# Reading the interface of a minibinder and a glutaredoxin-like protein

The starting design is a 94-residue minibinder that lays its β-strands and loops against a glutaredoxin-like protein from Heteroscleromorpha. All structures and binding effects here are computed estimates that experiments would have to confirm.

Target sequence, possibly one domain of the protein: MAARFLSSFSRQLPVLTFFTKQGGCSLCEEARTILDKYKDQFVYEEVCIDTSEGAKWYEAYKHDIPVLHINGRYLMKHRINEDKLLEALSSK

Starting binder: MEEVEIITLKADDESVIVVEKKNGEIGIYGAFSGKLSREELEKLLEKLAEALREKFGAEVSMEKRENSVILRVNGKKYLIENDENGWYWEEVEE

Modelled complex:
């Protein structure tokens, strides 16, 4: 009972991936402020596209940052649509 | 210093497949919008297979099913599935 219940809870939070860059990104800071309001509803993952670890996304996203994925799916770019974010967080 | 080669394939403004060959090992990452059609997905996967074969000499096969595609790249399995939120990419361990 307890182990099954705990396993159910651990899979309820989606993984939100925030694609950003180092320095000079006002849209990224605006988005970060919005995301912080809901931080207990997702597992936060950050990818900086101008680092070696994030470089594989650079050509895809260099003109689109910030970009959000949820559970590995593309969600939105540039500015956070809070209604869309909340809908995605409450979805499955 | 690491030897890294990256291929970026886009189907629309929001759907992308990224290939990273790092020190001889190939990683593939897909992220799709909920609006990506099956036709667009198939074209994107065909471009991916061509690029993997021509640029990296990889062994690539695809099995197309009604609501999924199984992609194998040098034996490594990827599953692309369709559900109520659209197509999504996942790497499957075997």
């Amino acid at each position: 009972m307890a182990a099954r219940f705990l396993s159910s809870f651990s899979r309820q939070l989606p993984v939100l991936t925030f694609f950003t860059k180092q320095g000079g990104c006002s849209l990224c800071e605006e988005a970060r402020t919005i995301l912080d309001k809901y931080k207990d509803q997702f597992v936060y993952e950050e990818v900086c596209i101008d680092t070696s670890e994030g470089a594989k996304w650079y050509e895809a996203y260099k003109h689109d940052i910030p970009v959000l994925h949820i559970n590995g799916r593309y969600l939105m770019k540039h500015r956070i649509n809070e209604d869309k974010l909340l809908e995605a967080l409450s979805s499955k | 210093m690491e030897e890294v080669e990256i291929i970026t394939l886009k189907a629309d403004d929001e759907s992308v497949i990224v290939v990273e060959k790092k020190n001889g090992e190939i990683g593939i990452y897909g992220a799709f919008s909920g609006k990506l059609s099956r036709e667009e997905l198939e074209k994107l996967l065909e471009k991916l297979a061509e690029a993997l074969r021509e640029k990296f000499g990889a062994e690539v096969s695809m099995e197309k099913r009604e609501n999924s595609v199984i992609l194998r790249v040098n034996g490594k399995k990827y599953l692309i599935e369709n559900d109520e939120n659209g197509w999504y990419w996942e790497e499957v361990e075997e």

The binder's first three strands cover a helical patch of the target, from Lys56 to Tyr61. Nearby, binder Ala31 rests on target His69, and binder Phe32 makes a backbone-to-backbone hydrogen bond with target Tyr74. Binder Asp83, Asn85, Gly86 and Tyr88 gather around target Arg73. Each candidate makes one substitution in the best design so far.

## 1. E14L

E14L is predicted to bind more weakly than the starting design. On strand 2, leucine keeps glutamate's contact with target Tyr74 and also reaches Lys77, but backbone hydrogen bonds to target Tyr74 and Arg73 disappear elsewhere. An acidic side chain may suit this spot near a lysine better.

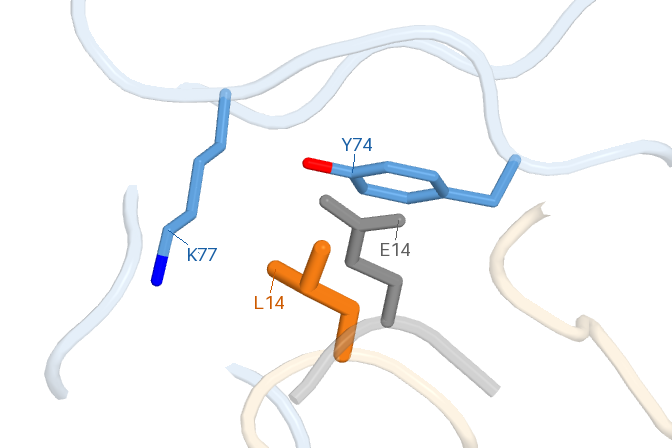
E14L beside target Tyr74 and Lys77, with the old side chain gray, the new one orange and target residues blue. In every panel, a dashed line is a polar contact in that particular model; the description keeps to bonds found in a majority of the models.

## 2. N85D

N85D leaves predicted binding about the same. Like asparagine, aspartate in this loop lies against target Arg73 and hydrogen-bonds to it through the backbone. The added charge forms no salt bridge, and the starting design stays.

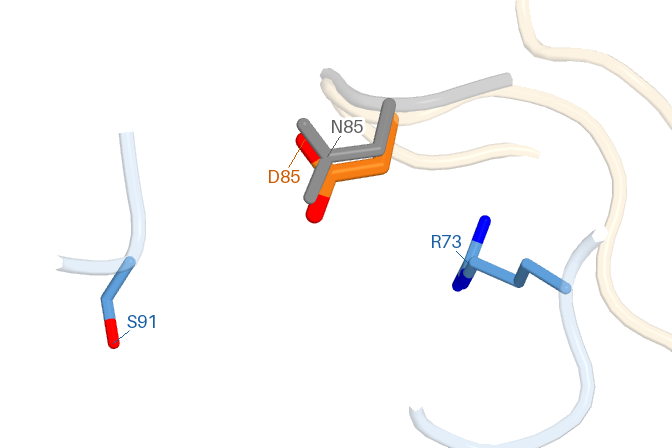
N85D with target Arg73 and Ser91.

## 3. A31Y

With A31Y, the modelled interface deteriorates sharply. Alanine on strand 3 touches target His69, while tyrosine also reaches Trp57 and Gly72. However, binder Phe32 loses its backbone bond to target Tyr74, suggesting that the ring crowds a closely fitted region.

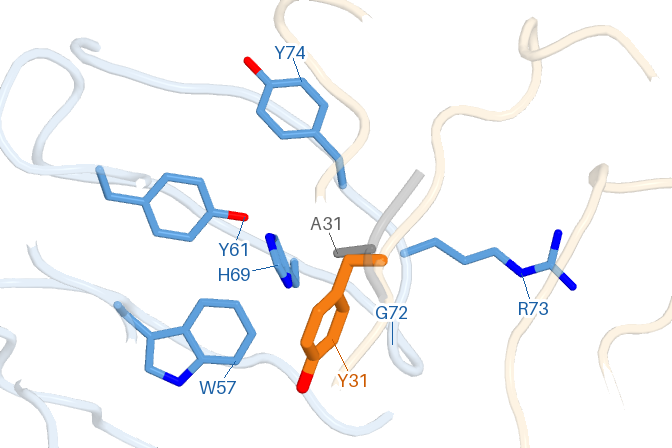
A31Y among target Trp57, Tyr61, His69, Gly72, Arg73 and Tyr74.

## 4. E14D

Predicted binding hardly changes with E14D, which is not kept. Aspartate still lies against target Tyr74, adding a hydrogen bond to it and a salt bridge with Lys77. Losses elsewhere, including the backbone bond from binder Phe32, may offset these gains.

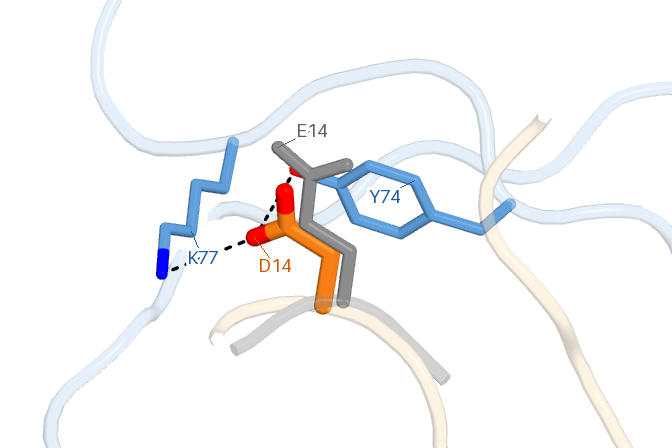
E14D with target Tyr74 and Lys77.

## 5. N85L

N85L is predicted to bind more tightly and becomes the best design so far. The loop residue gives up its backbone hydrogen bond to target Arg73 but stays packed against it. Arginine has a hydrocarbon stem below its charged tip, which leucine may cover better than asparagine does.

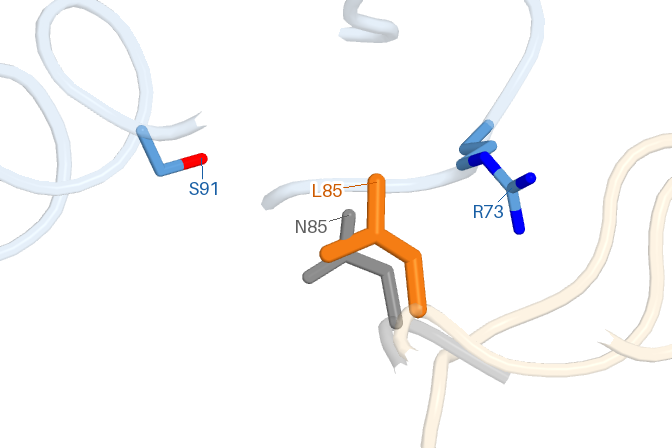
N85L with target Arg73 and Ser91.

## 6. F32W

Adding F32W to the N85L design makes predicted binding much weaker. The backbone bond from this loop position to target Tyr74 gives way to a glancing contact, and binder Gly86 loses its bond to target Arg73. Side-chain shape can evidently matter even where the contact runs through the backbone.

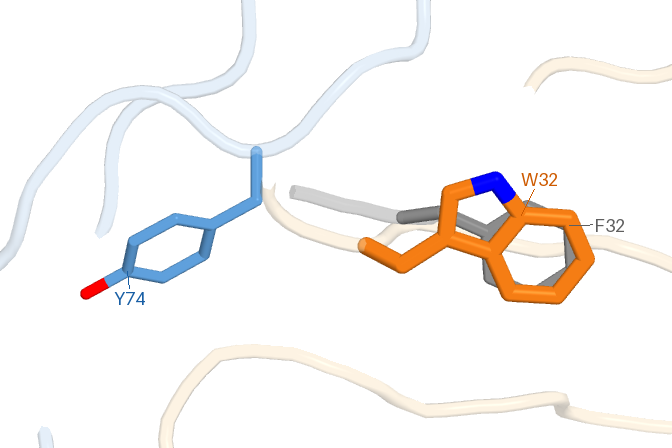
F32W beside target Tyr74.

## 7. T8E

The modelled interface deteriorates with T8E. Threonine on strand 1 sits against target Glu59 and Ala60, whereas glutamate keeps only the Glu59 contact. Lost packing and repulsion between neighbouring acids are both plausible causes.

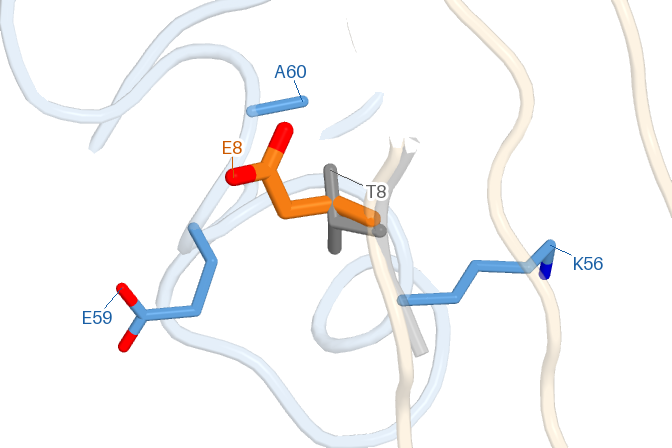
T8E with target Lys56, Glu59 and Ala60.

## 8. L85V

The L85V candidate is predicted to bind more weakly, so leucine stays. Valine still meets target Arg73, but binder Tyr88 no longer rests on target Gly72. Hydrophobicity alone seems insufficient: the shorter, β-branched valine may fit this loop less well.

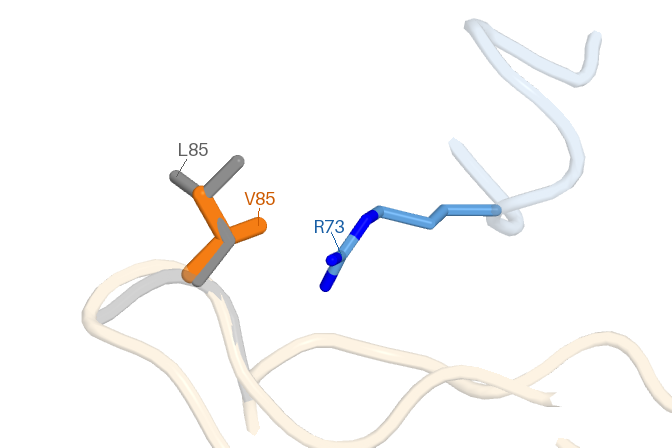
L85V beside target Arg73.

## 9. D83I

D83I causes a large deterioration in the modelled interface. The loop aspartate forms a salt bridge with target Arg73, which isoleucine only grazes, and binder Gly86 also loses its bond to that arginine. Removing the charge partner probably loosens the loop's hold.

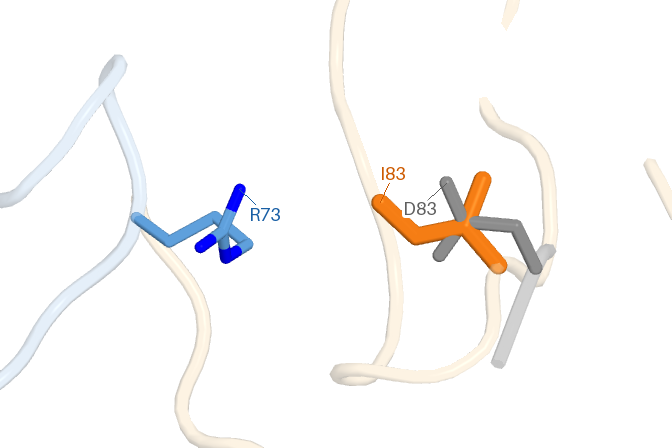
D83I beside target Arg73.

## 10. V18L

V18L is predicted to bind far more weakly. Both side chains on strand 2 lie against target Lys56 and Trp57, so the contacts do not explain the drop. Valine's compact shape or its preference for strands may matter.

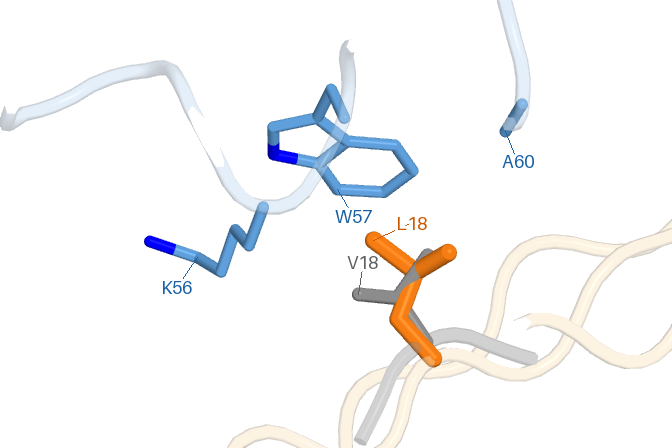
V18L with target Lys56, Trp57 and Ala60.

## 11. G30Q

With G30Q, predicted binding weakens. Either residue on strand 3 only brushes target Gly72, but binder Phe32 loses its bond to target Tyr74, and binder Tyr88 leaves Gly72. The effect looks indirect, perhaps a shift in the binder to accommodate the new side chain.

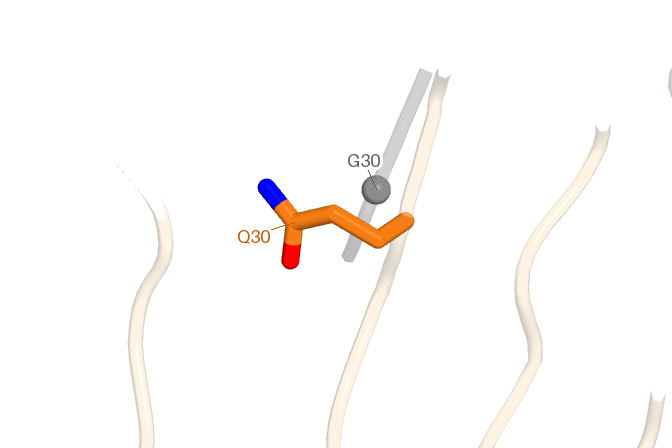
G30Q, with no target residue near enough to draw.

## 12. Y88K

The modelled interface improves with Y88K, making N85L/Y88K the best design so far. Tyrosine on strand 7 rests on target Gly72 and Arg73. Lysine keeps the Arg73 contact and hydrogen-bonds to the backbone of target Asn71, while binder Trp87 gains a backbone bond to Arg73. A flexible chain ending in a hydrogen-bond donor seems well suited to this site.

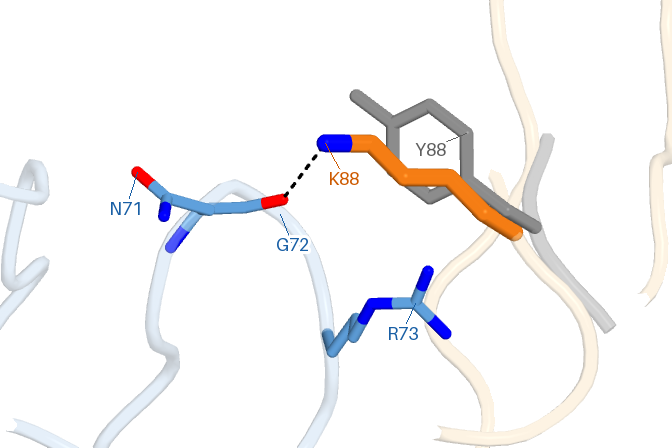
Y88K with target Asn71, Gly72 and Arg73.

## 13. E20P

E20P is predicted to bind much more weakly than N85L/Y88K. Glutamate on strand 2 lies against target Lys56, but the proline candidate cannot be placed reliably on the target. Proline lacks a backbone NH and restricts backbone angles, so it may distort the strand.

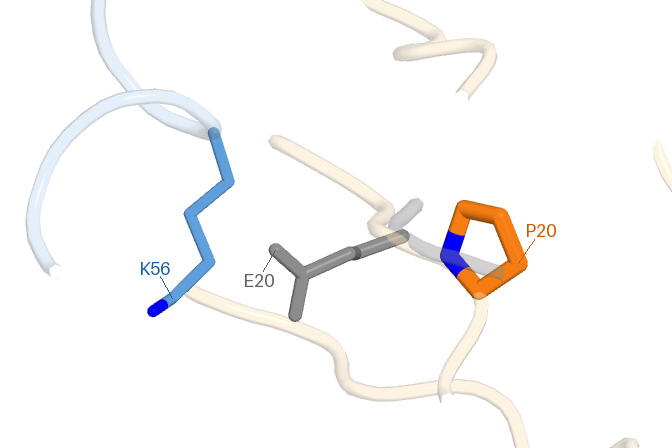
E20P laid onto the earlier design's pose, beside target Lys56.

## 14. D83E

D83E weakens predicted binding. Glutamate preserves the salt bridge with target Arg73 and adds packing, yet binder Trp87 loses its backbone bond to that residue. Length appears to matter here as well as charge.

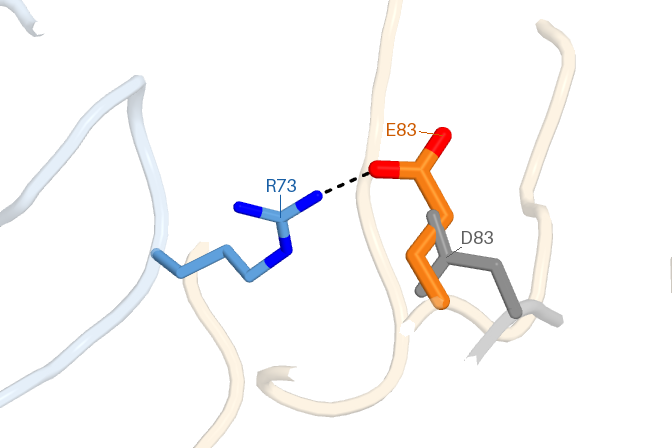
D83E beside target Arg73.

## 15. F32I

The modelled interface deteriorates greatly with F32I. The backbone bond to target Tyr74 vanishes, and isoleucine finds no lasting contact. Binder Ala31 also leaves target His69, and binder Gly86 and Trp87 lose their bonds to target Arg73. Phenylalanine may support a loop shape that seats the wider interface.

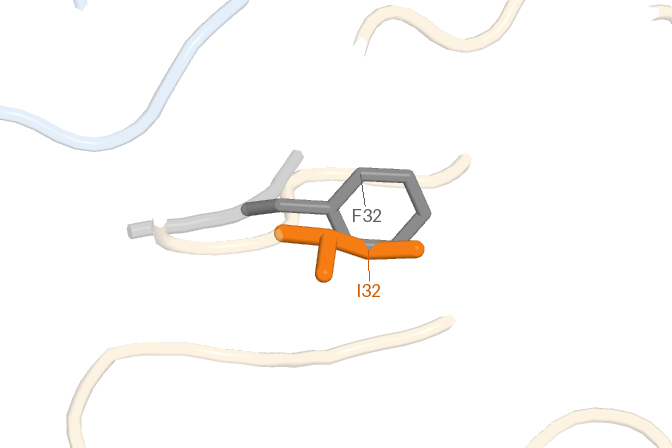
F32I, with no target residue close enough to show.

## 16. E46R

E46R leaves the modelled interface essentially unchanged and is not kept. Neither residue on helix 1 makes a persistent contact with the target, which probably explains why the charge reversal is tolerated.

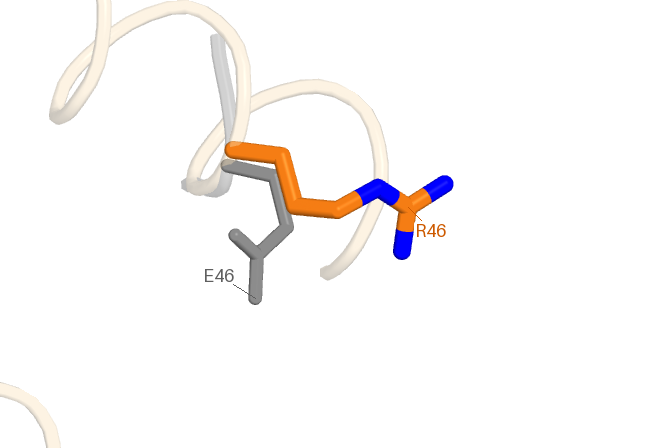
E46R, with no target residue within drawing range.

## The final design and what the target wants

The best design overall is N85L/Y88K, which is predicted to bind more tightly than the start and has a confidently modelled interface.

Final binder: MEEVEIITLKADDESVIVVEKKNGEIGIYGAFSGKLSREELEKLLEKLAEALREKFGAEVSMEKRENSVILRVNGKKYLIENDELGWKWEEVEE

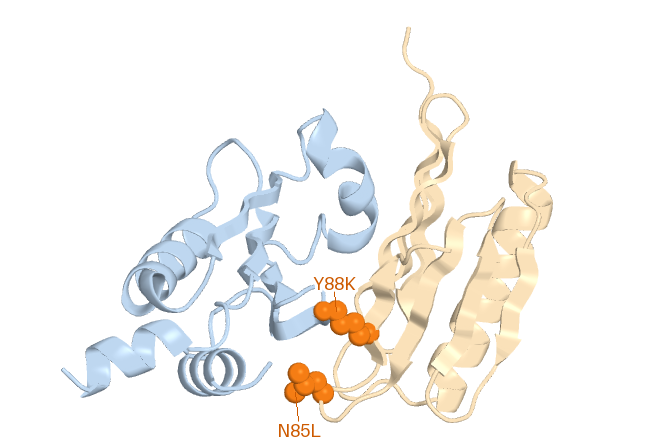
The final complex, with the target pale blue, the binder pale orange and the N85L/Y88K side chains as orange spheres.

Around target Arg73, the predictions favor a short acid at binder position 83, leucine at 85 and a lysine at 88 that reaches the backbone of target Asn71, supported by backbone bonds from binder Gly86 and Trp87. Against the target's helical patch, they favor the compact binder residues Thr8 and Val18. Binder Ile6, Val16, Glu20 and Tyr29 also pack there, and binder Lys10 pairs with target Asp64, though their side-chain preferences remain largely untested.

Near target His69 and Tyr74, the predictions favor small residues at binder positions 30 and 31, phenylalanine at 32 and either acid at 14. They argue against extra bulk at 18, 30 or 31, an acid at 8 facing target Glu59, proline at 20, and removing or lengthening the acid at 83.